Client: Which surface does this minibinder cover on its target, a nuclear transport factor 2 family protein from Alphaproteobacteria?

Target sequence: MTRDEMVVNLWEREAVKKVMLRFGRALDTGDWAAYRSCFTDPVTVDFQRLTGQPIVQVDPDLFTLFASQILAPVRRHHSYSNWDINVEGDHADALVYMTSRHWRQTDFGASENAQYGWYEVRFIKQGNDWLITRLKHDFQWIGGNASLFDLNDPSLIDTMGKLFNEDTILAGATT

Starting binder: MALPWFLAFSGYQALKKNGIDASYEEAERELDRFLRRTPPDDDGLEQRRRFVEYVLRAARRARR

The predicted pose of the binder on its target:
């Protein structure tokens, strides 16, 4: 690798990292336009361990709506670390550790739920922009109060039905 | 550690797919029963499969 090639590679690694930082800050601030801007159309989502659902390929607008609905009842705080970013041409992948914290007031005081895990992410460069084409959520553990999320919300249930069905399942991902 | 996120939804989908007229709340109550009887699992897909099987059995039994 030449010196000029090393400089370009470092620059592109920082550009890829900024996509994940935009992703995380968008979740924390509820900036759903910024969140949506992180993804290709379609986007592949591997949330199998988190949700018990197969790998799907979906409309990023629908995936963004899902995030906005499930996170609506809580305050959020995402922290990213232990970056392993690899850039090769117009393709990149990353393994990024994350602590994903959620908080709300309950009848019994303030309560929290936290995920201690990582993302495995694939990116493609389109024009001058890096975009997430595949996102895997995984974890070592999730702790605290699981009841913080309103999984009974009818709009969320409707969105989940559109995300996870026979038409969205990625071929070869069926259990 | 496996999470119960969306397990109630998986049960609800399975009930609907099998022509069983059940509410989401009914699937959620059956999940609560299932989790009290079954320790947490590190394999979310297997836990989903087991709960789907459990909830279909419970719903069919209740409707005999």
């Amino acid at each position: 690798m030449t010196r000029d090639e090393m400089v370009v590679n470092l620059w592109e690694r920082e550009a890829v990292k900024k996509v994940m930082l935009r992703f995380g800050r968008a979740l924390d601030t509820g900036d759903w336009a910024a969140y949506r801007s992180c993804f290709t159309d379609p986007v592949t989502v591997d949330f199998q361990r988190l949700t018990g659902q197969p790998i799907v390929q979906v409309d990023p607008d629908l995936f963004t709506l899902f995030a906005s609905q499930i996170l609506a009842p809580v305050r959020r705080h995402h922290s990213y670390s232990n970056w392993d970013i690899n850039v090769e041409g117009d393709h990149a992948d990353a393994l990024v550790y994350m602590t994903s914290r959620h908080w709300r007031q309950t009848d019994f005081g303030a309560s929290e739920n936290a995920q201690y895990g990582w993302y495995e992410v694939r990116f493609i460069k389109q024009g001058n922009d890096w975009l997430i084409t595949r996102l895997k959520h995984d974890f070592q553990w999730i702790g605290g109060n699981a009841s913080l999320f309103d999984l009974n919300d009818p709009s969320l249930i409707d969105t989940m039905g559109k995300l996870f069905n026979e038409d969205t399942i990625l071929a070869g991902a069926t259990t | 550690m496996a999470l119960p996120w969306f397990l109630a939804f998986s049960g609800y989908q399975a009930l609907k797919k099998n022509g069983i007229d059940a509410s989401y709340e009914e699937a959620e109550r059956e999940l609560d029963r299932f989790l009290r009887r079954t320790p947490p699992d590190d394999d979310g897909l297997e836990q989903r499969r087991r709960f789907v099987e459990y909830v279909l059995r419970a719903a069919r039994r209740a409707r005999r």

Consultant: It covers a largely hydrophobic patch including target Leu50, Phe66, Ile70, Phe149, Leu151, Ile157 and Met160, bordered by polar Gln53 and Asn152. All structures and binding effects here are model predictions, so experiments could disagree.

Client: Take the starting binder as the current lead. Its Phe6, in helix 1, rests against target Thr51, Phe66, Ile70, Leu151 and Met160. What does Phe6Leu do?

Consultant: Predicted binding is reduced, and the variant has no reliable placement. Leucine may fill this hydrophobic site less well than a ring.

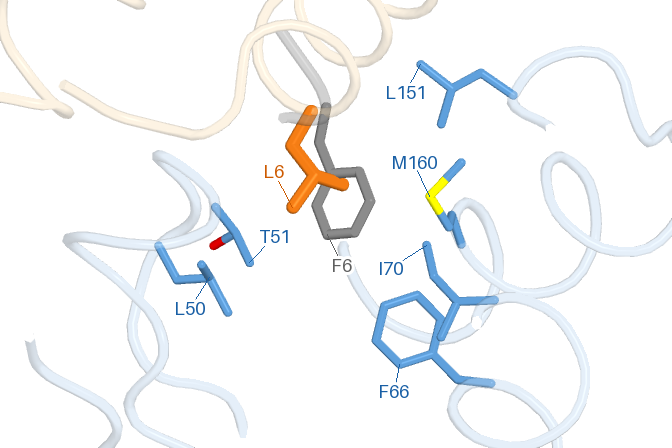
Binder Phe6Leu near target Phe66, Ile70 and Met160, with the old side chain gray, the new one orange and target residues blue. Here and below, any dashes link polar atoms that lie close in one sampled model; the text follows the consensus of the predictions, so the two can differ.

Client: And Phe6Val, at the same site?

Consultant: Predicted binding is unchanged, so Phe6 stays. Valine retains only target Thr51, but the binder shifts and its Leu3 hydrogen-bonds to target Leu50, backbone to backbone. That rearrangement may offset the lost packing.

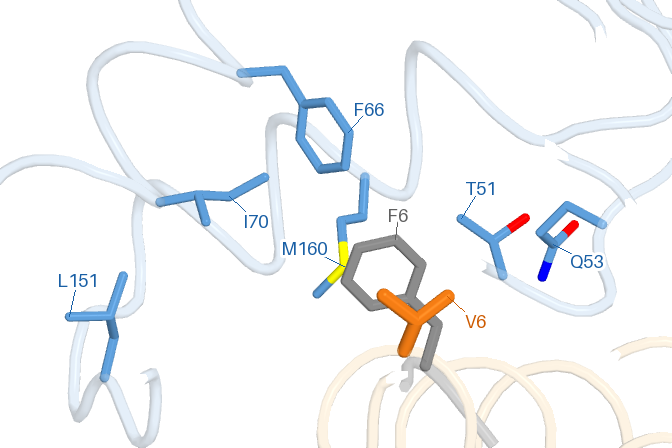
Phe6Val with target Thr51, Phe66 and Ile70.

Client: Binder Leu3, in the opening loop, has no lasting target contact. What about Leu3Thr?

Consultant: It leaves predicted binding unchanged and is not kept. Threonine finds no stable partner either.

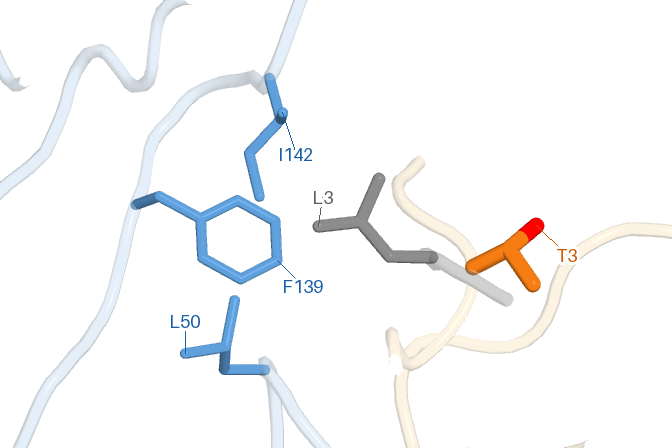
Leu3Thr with target Leu50, Phe139 and Ile142.

Client: In helix 2, binder Tyr24 hydrogen-bonds to the target's Leu151 backbone and lies against Asn152 and Ile157. How does Tyr24Arg fare?

Consultant: It is predicted to impair binding, leaving the pose uncertain. A flexible, charged chain probably covers Ile157 less well than a flat ring.

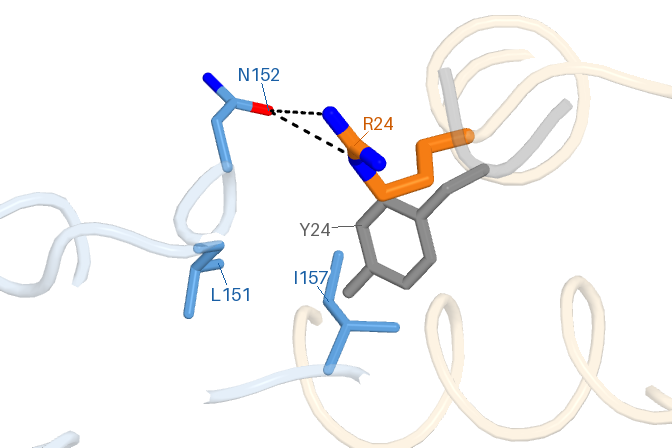
Tyr24Arg with target Leu151, Asn152 and Ile157.

Client: Binder Arg48, in helix 3, touches target Gly52 and hydrogen-bonds to its backbone. What happens with Arg48Ile?

Consultant: This is computed to be unfavorable, with no dependable pose. Isoleucine lacks arginine's reach and hydrogen-bond donors, which may explain it.

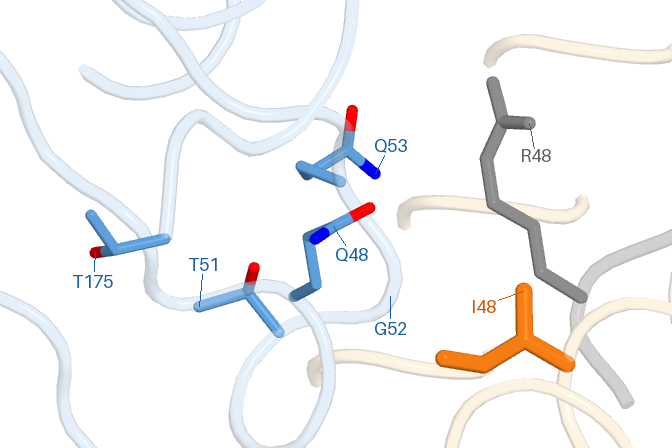
Arg48Ile with target Gln48, Thr51, Gly52 and Gln53.

Client: What about Tyr12Lys, where the binder's helix 1 leans on target Ile157?

Consultant: Predicted binding is reduced, and no clear binding geometry emerges. Lysine's charge plausibly suits this hydrophobic neighbor poorly.

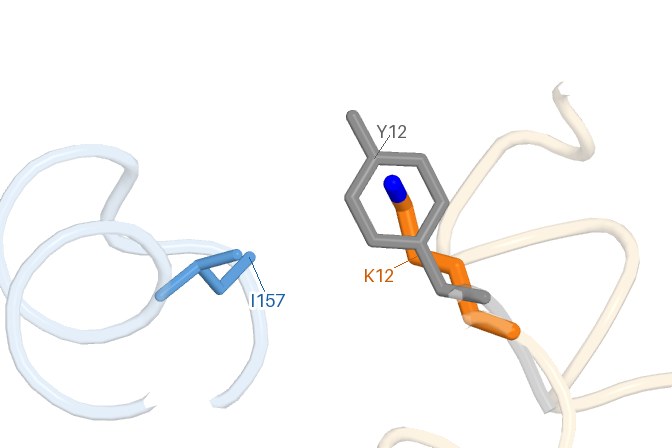
Tyr12Lys with target Ile157.

Client: Binder Trp5, in helix 1, contacts target Leu50, Ile70 and Phe149. What does Trp5Ile do?

Consultant: Predicted binding is greatly improved, making this the current lead. Ile5 keeps Ile70 and Phe149, and its backbone hydrogen-bonds to target Asp150. The binder shifts, bringing its Ala2 onto target Thr51 and its Leu3 onto Leu50, while its Tyr24 loses the Leu151 hydrogen bond. A smaller hydrophobic side chain may let the helix seat better.

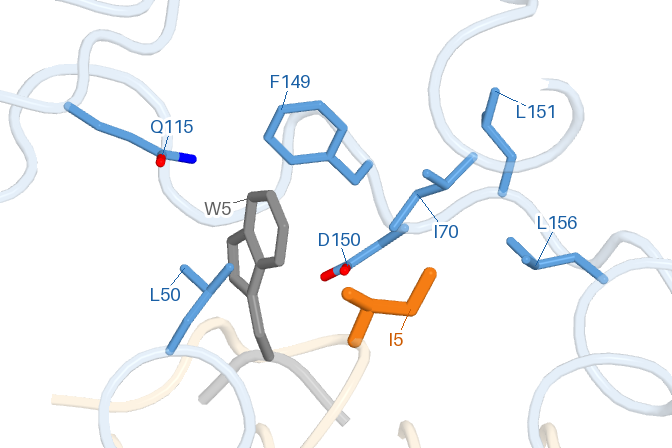
Trp5Ile with target Leu50, Ile70, Phe149 and Asp150.

Client: Binder Tyr24 now touches just target Ile157. And Tyr24Phe?

Consultant: Predicted binding is unchanged, so tyrosine stays. Phenylalanine keeps that contact, suggesting the ring matters more than the hydroxyl in this pose.

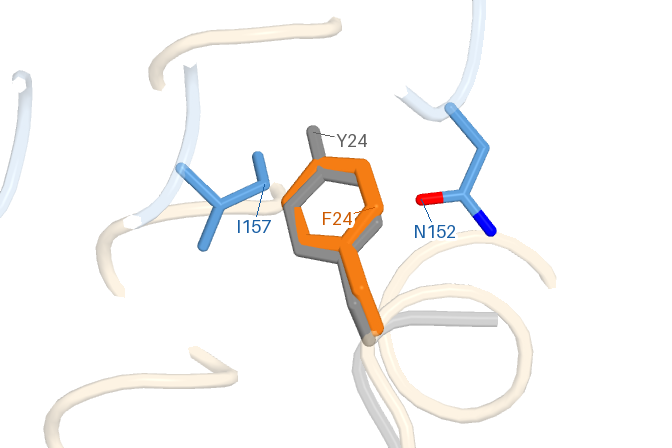
Tyr24Phe with target Asn152 and Ile157.

Client: Binder Leu45, in helix 3, sits against target Gly52. How about Leu45Val?

Consultant: It is predicted to improve binding and joins the current lead. Val45 meets target Gln48, while binder Arg48 gives up its Gly52 hydrogen bond and settles against target Gln53. The shorter side chain perhaps fits this edge better.

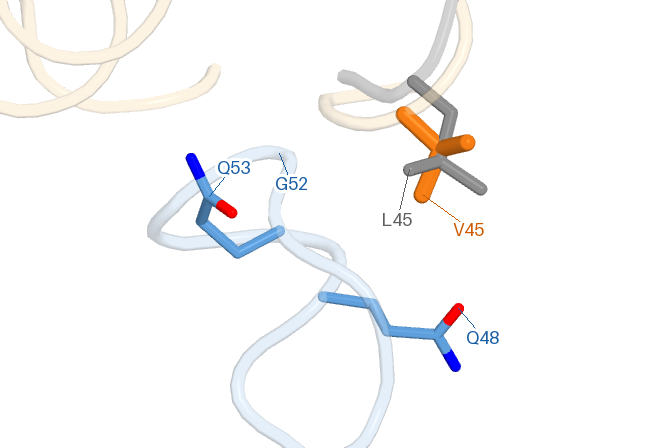
Leu45Val with target Gln48, Gly52 and Gln53.

Client: Nearby, binder Gln47 has no persistent target partner. Does Gln47Glu matter?

Consultant: It is computed to be neutral and is left out. Glutamate also stays clear of the target.

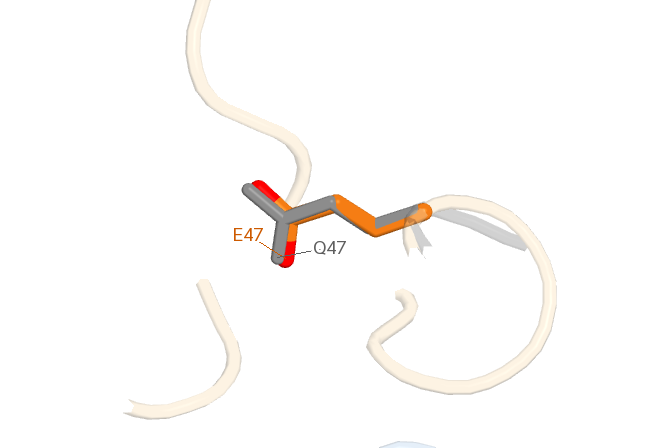
Gln47Glu, with no target residue close enough to show.

Client: Binder Leu3 touches target Leu50, Ile142 and Phe149, with a backbone hydrogen bond to Leu50. Binder Pro4 touches target Ala146, and Val45 touches Gln48. What about Leu3Gln, Pro4Met and Val45Ala together?

Consultant: Predicted binding is unchanged, and none is adopted. Gln3 trades Leu50 for a hydrogen bond to target Asn113. Met4 adds target Ser147 and a backbone hydrogen bond to Ala146, while Ala45 loses contact. Gains and losses may cancel, but the individual effects cannot be separated.

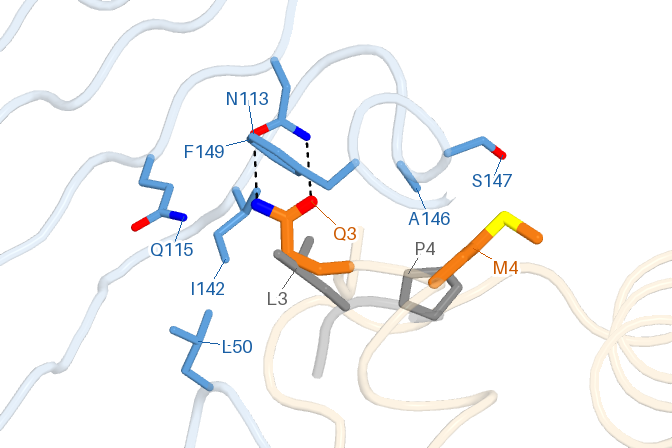
Leu3Gln and Pro4Met with target Leu50, Asn113, Ala146 and Ser147.

Client: Binder Gln13, in helix 1, hydrogen-bonds to the target's Phe164 backbone. What does Gln13Met do?

Consultant: Predicted binding is unchanged, and the current lead stands. Methionine makes no stable contact, so that hydrogen bond seems dispensable.

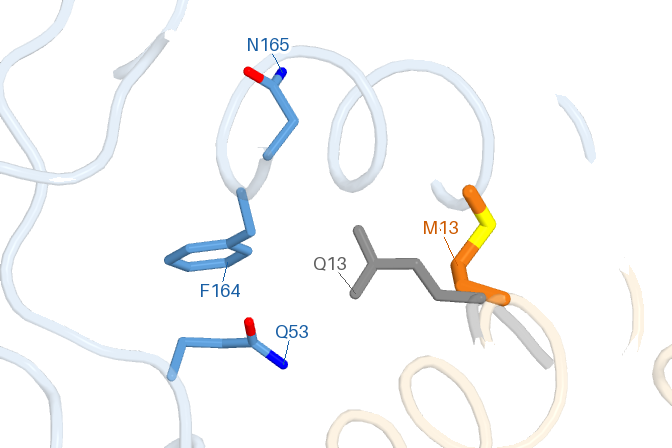
Gln13Met with target Gln53, Phe164 and Asn165.

Client: Binder Ala59, in helix 3, makes no regular target contact. And Ala59Leu?

Consultant: Predicted binding is sharply reduced, with no trustworthy pose. Interface contacts do not explain this, though the extra bulk might disturb the binder's own fold.

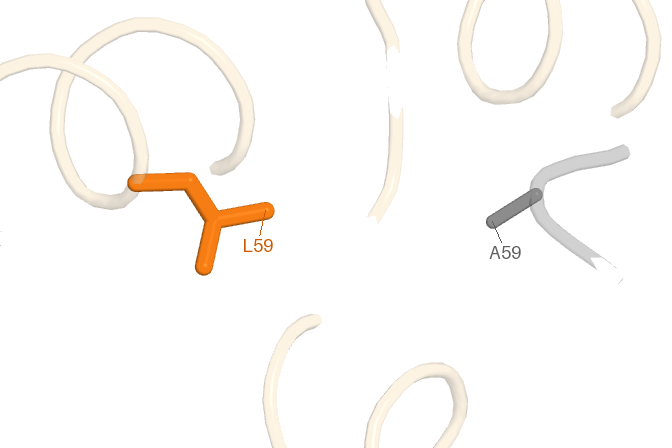
Ala59Leu laid onto the current lead's pose, with no target residue close enough to show.

Client: Binder Phe6 now contacts target Leu50, Thr51, Phe66, Ile70 and Met160. How does Phe6Leu fare in this setting?

Consultant: It is computed to be unfavorable. Leucine keeps Thr51 and Met160 and reaches target Phe164, but loses Leu50, Phe66 and Ile70. The ring apparently spans the site better, although valine's earlier result shows that size alone does not decide.

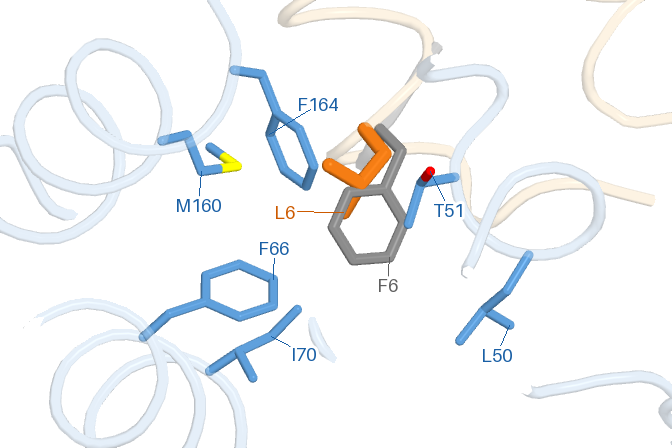
Phe6Leu with target Leu50, Phe66, Ile70 and Phe164.

Client: Binder Ile5 lies against target Phe149, and its backbone hydrogen-bonds to Asp150. What about Ile5Lys?

Consultant: The mutation is predicted to impair binding. Lysine lies along Asp150 and hydrogen-bonds to the target's Leu151 backbone, but leaves Phe149. Polar contacts seem a poor exchange for hydrophobic packing here.

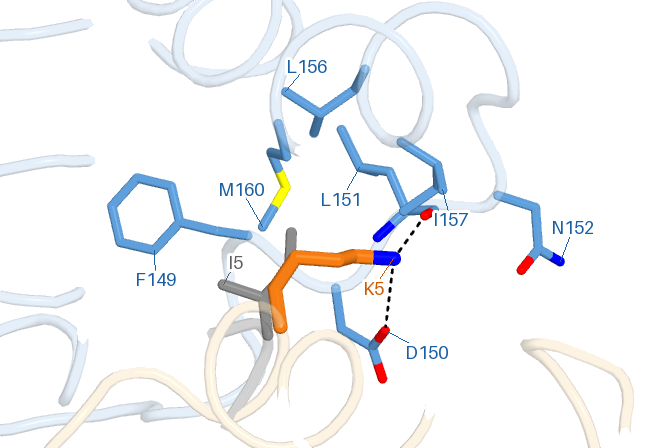
Ile5Lys with target Phe149, Asp150 and Leu151.

Client: Binder Gln13 hydrogen-bonds to target Phe164. Binder Glu28, in helix 2, grazes target Asn152, and Gly44, in helix 3, skims target Gln48, Arg49 and Gly52. What if Gln13Met, Glu28Ala and Gly44Pro are combined?

Consultant: Predicted binding is improved, and all three enter the current lead. Pro44 meets target Phe139, while Met13 and Ala28 make only glancing contacts. The pose shifts, moving binder Ile5 onto target Leu151 and Leu156 and binder Leu3 off Leu50. Proline's nonpolar ring may help, but no single mutation can be credited, and Gln13Met alone is computed to be neutral.

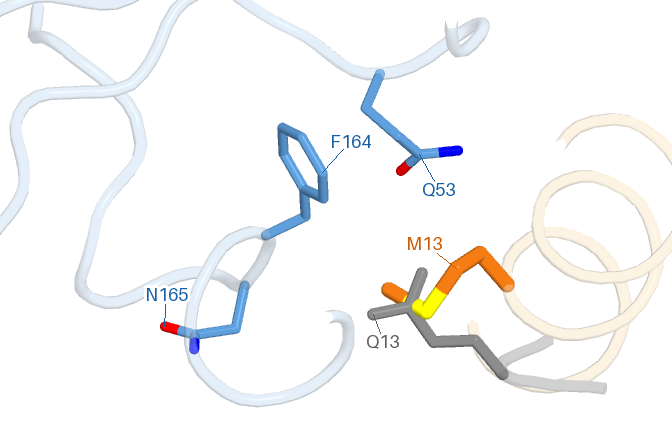
Gln13Met with target Gln53, Phe164 and Asn165.

Client: Binder Ile5 now sits among target Leu151, Leu156 and Met160. What does Ile5Glu do?

Consultant: It is computed to be strongly unfavorable. The binder shifts, and glutamate leaves Leu156 and Met160, hydrogen-bonding to the target backbone at Leu148 and Phe149. As with lysine, charge seems ill suited to these hydrophobic surroundings.

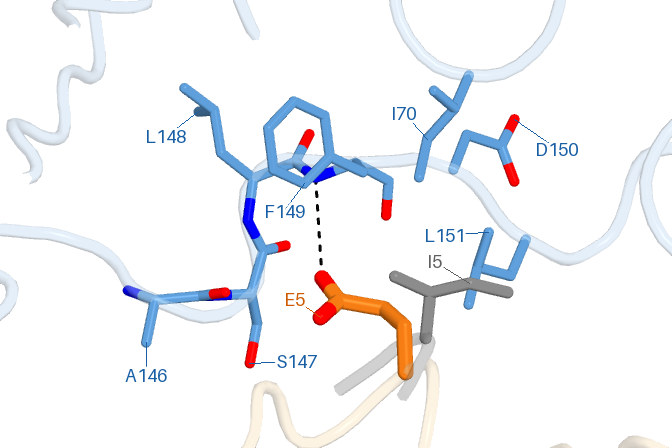
Ile5Glu with target Leu148, Phe149 and Leu151.

Client: Binder Leu3 now rests on target Phe149. How about Leu3Gly?

Consultant: Predicted binding is reduced. Glycine loses that contact and may loosen the loop. The tolerated threonine and glutamine variants suggest that having a side chain matters more than its being leucine.

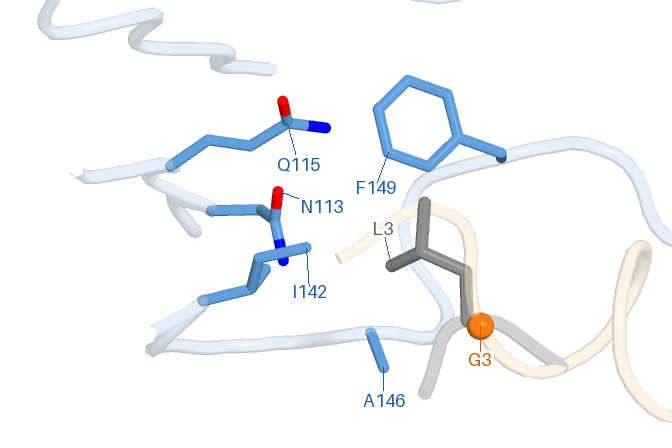
Leu3Gly with target Ile142, Ala146 and Phe149.

Client: Binder Glu53, in helix 3, forms no consistent target contact. And Glu53Pro?

Consultant: Predicted binding is unchanged, so glutamate stays. Proline also has no target partner, and its tendency to disrupt helices brings no evident penalty.

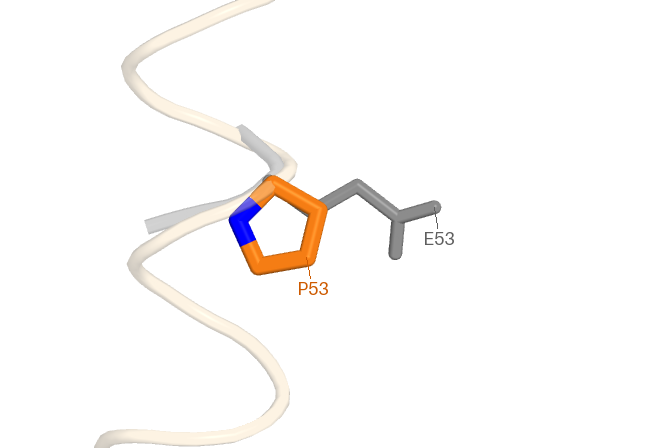
Glu53Pro, with no target residue close enough to show.

Client: Which design comes out best overall?

Consultant: The one carrying Trp5Ile, Gln13Met, Glu28Ala, Gly44Pro and Leu45Val. Its predicted binding is greatly improved over the start, and its interface is modelled with confidence.

Final binder: MALPIFLAFSGYMALKKNGIDASYEEAARELDRFLRRTPPDDDPVEQRRRFVEYVLRAARRARR

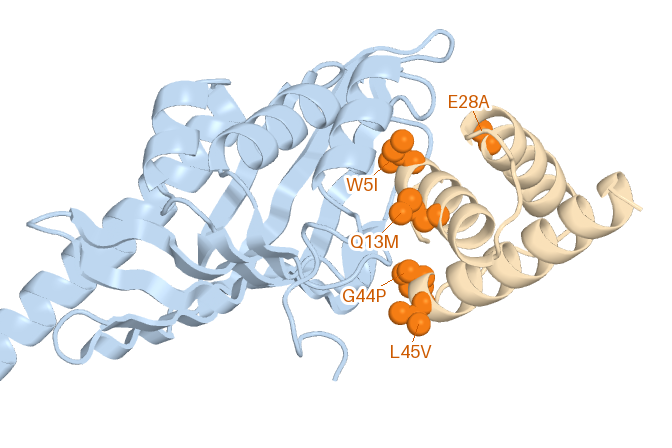
The final complex, with the target pale blue, the binder pale orange and side chains that differ from the start as orange spheres.

Client: So what does this target want from a binder?

Consultant: The predictions favor a hydrophobic face on helix 1. Binder position 5 suits a compact nonpolar side chain, with isoleucine against target Leu151, Leu156 and Met160. Position 6 suits phenylalanine, spanning target Leu50, Thr51, Phe66, Ile70 and Met160. Binder Phe9 covers target Met160 and Phe164, and Ser10 hydrogen-bonds to Thr51 and Gln53, though neither is varied here.

Around that core, they favor a side chain at binder position 3 for target Phe149, an aromatic ring at 24 for Ile157, and arginine at 48 to reach the target's Arg49 backbone. Valine is preferred to leucine at binder position 45, while Pro44, on target Phe139, has support only in combination.

They argue against charge at binder position 5, lysine at 12, arginine at 24, glycine at 3, isoleucine at 48, and leucine at 6 or 59. New hydrogen bonds are not predicted to make up for lost hydrophobic packing at position 5.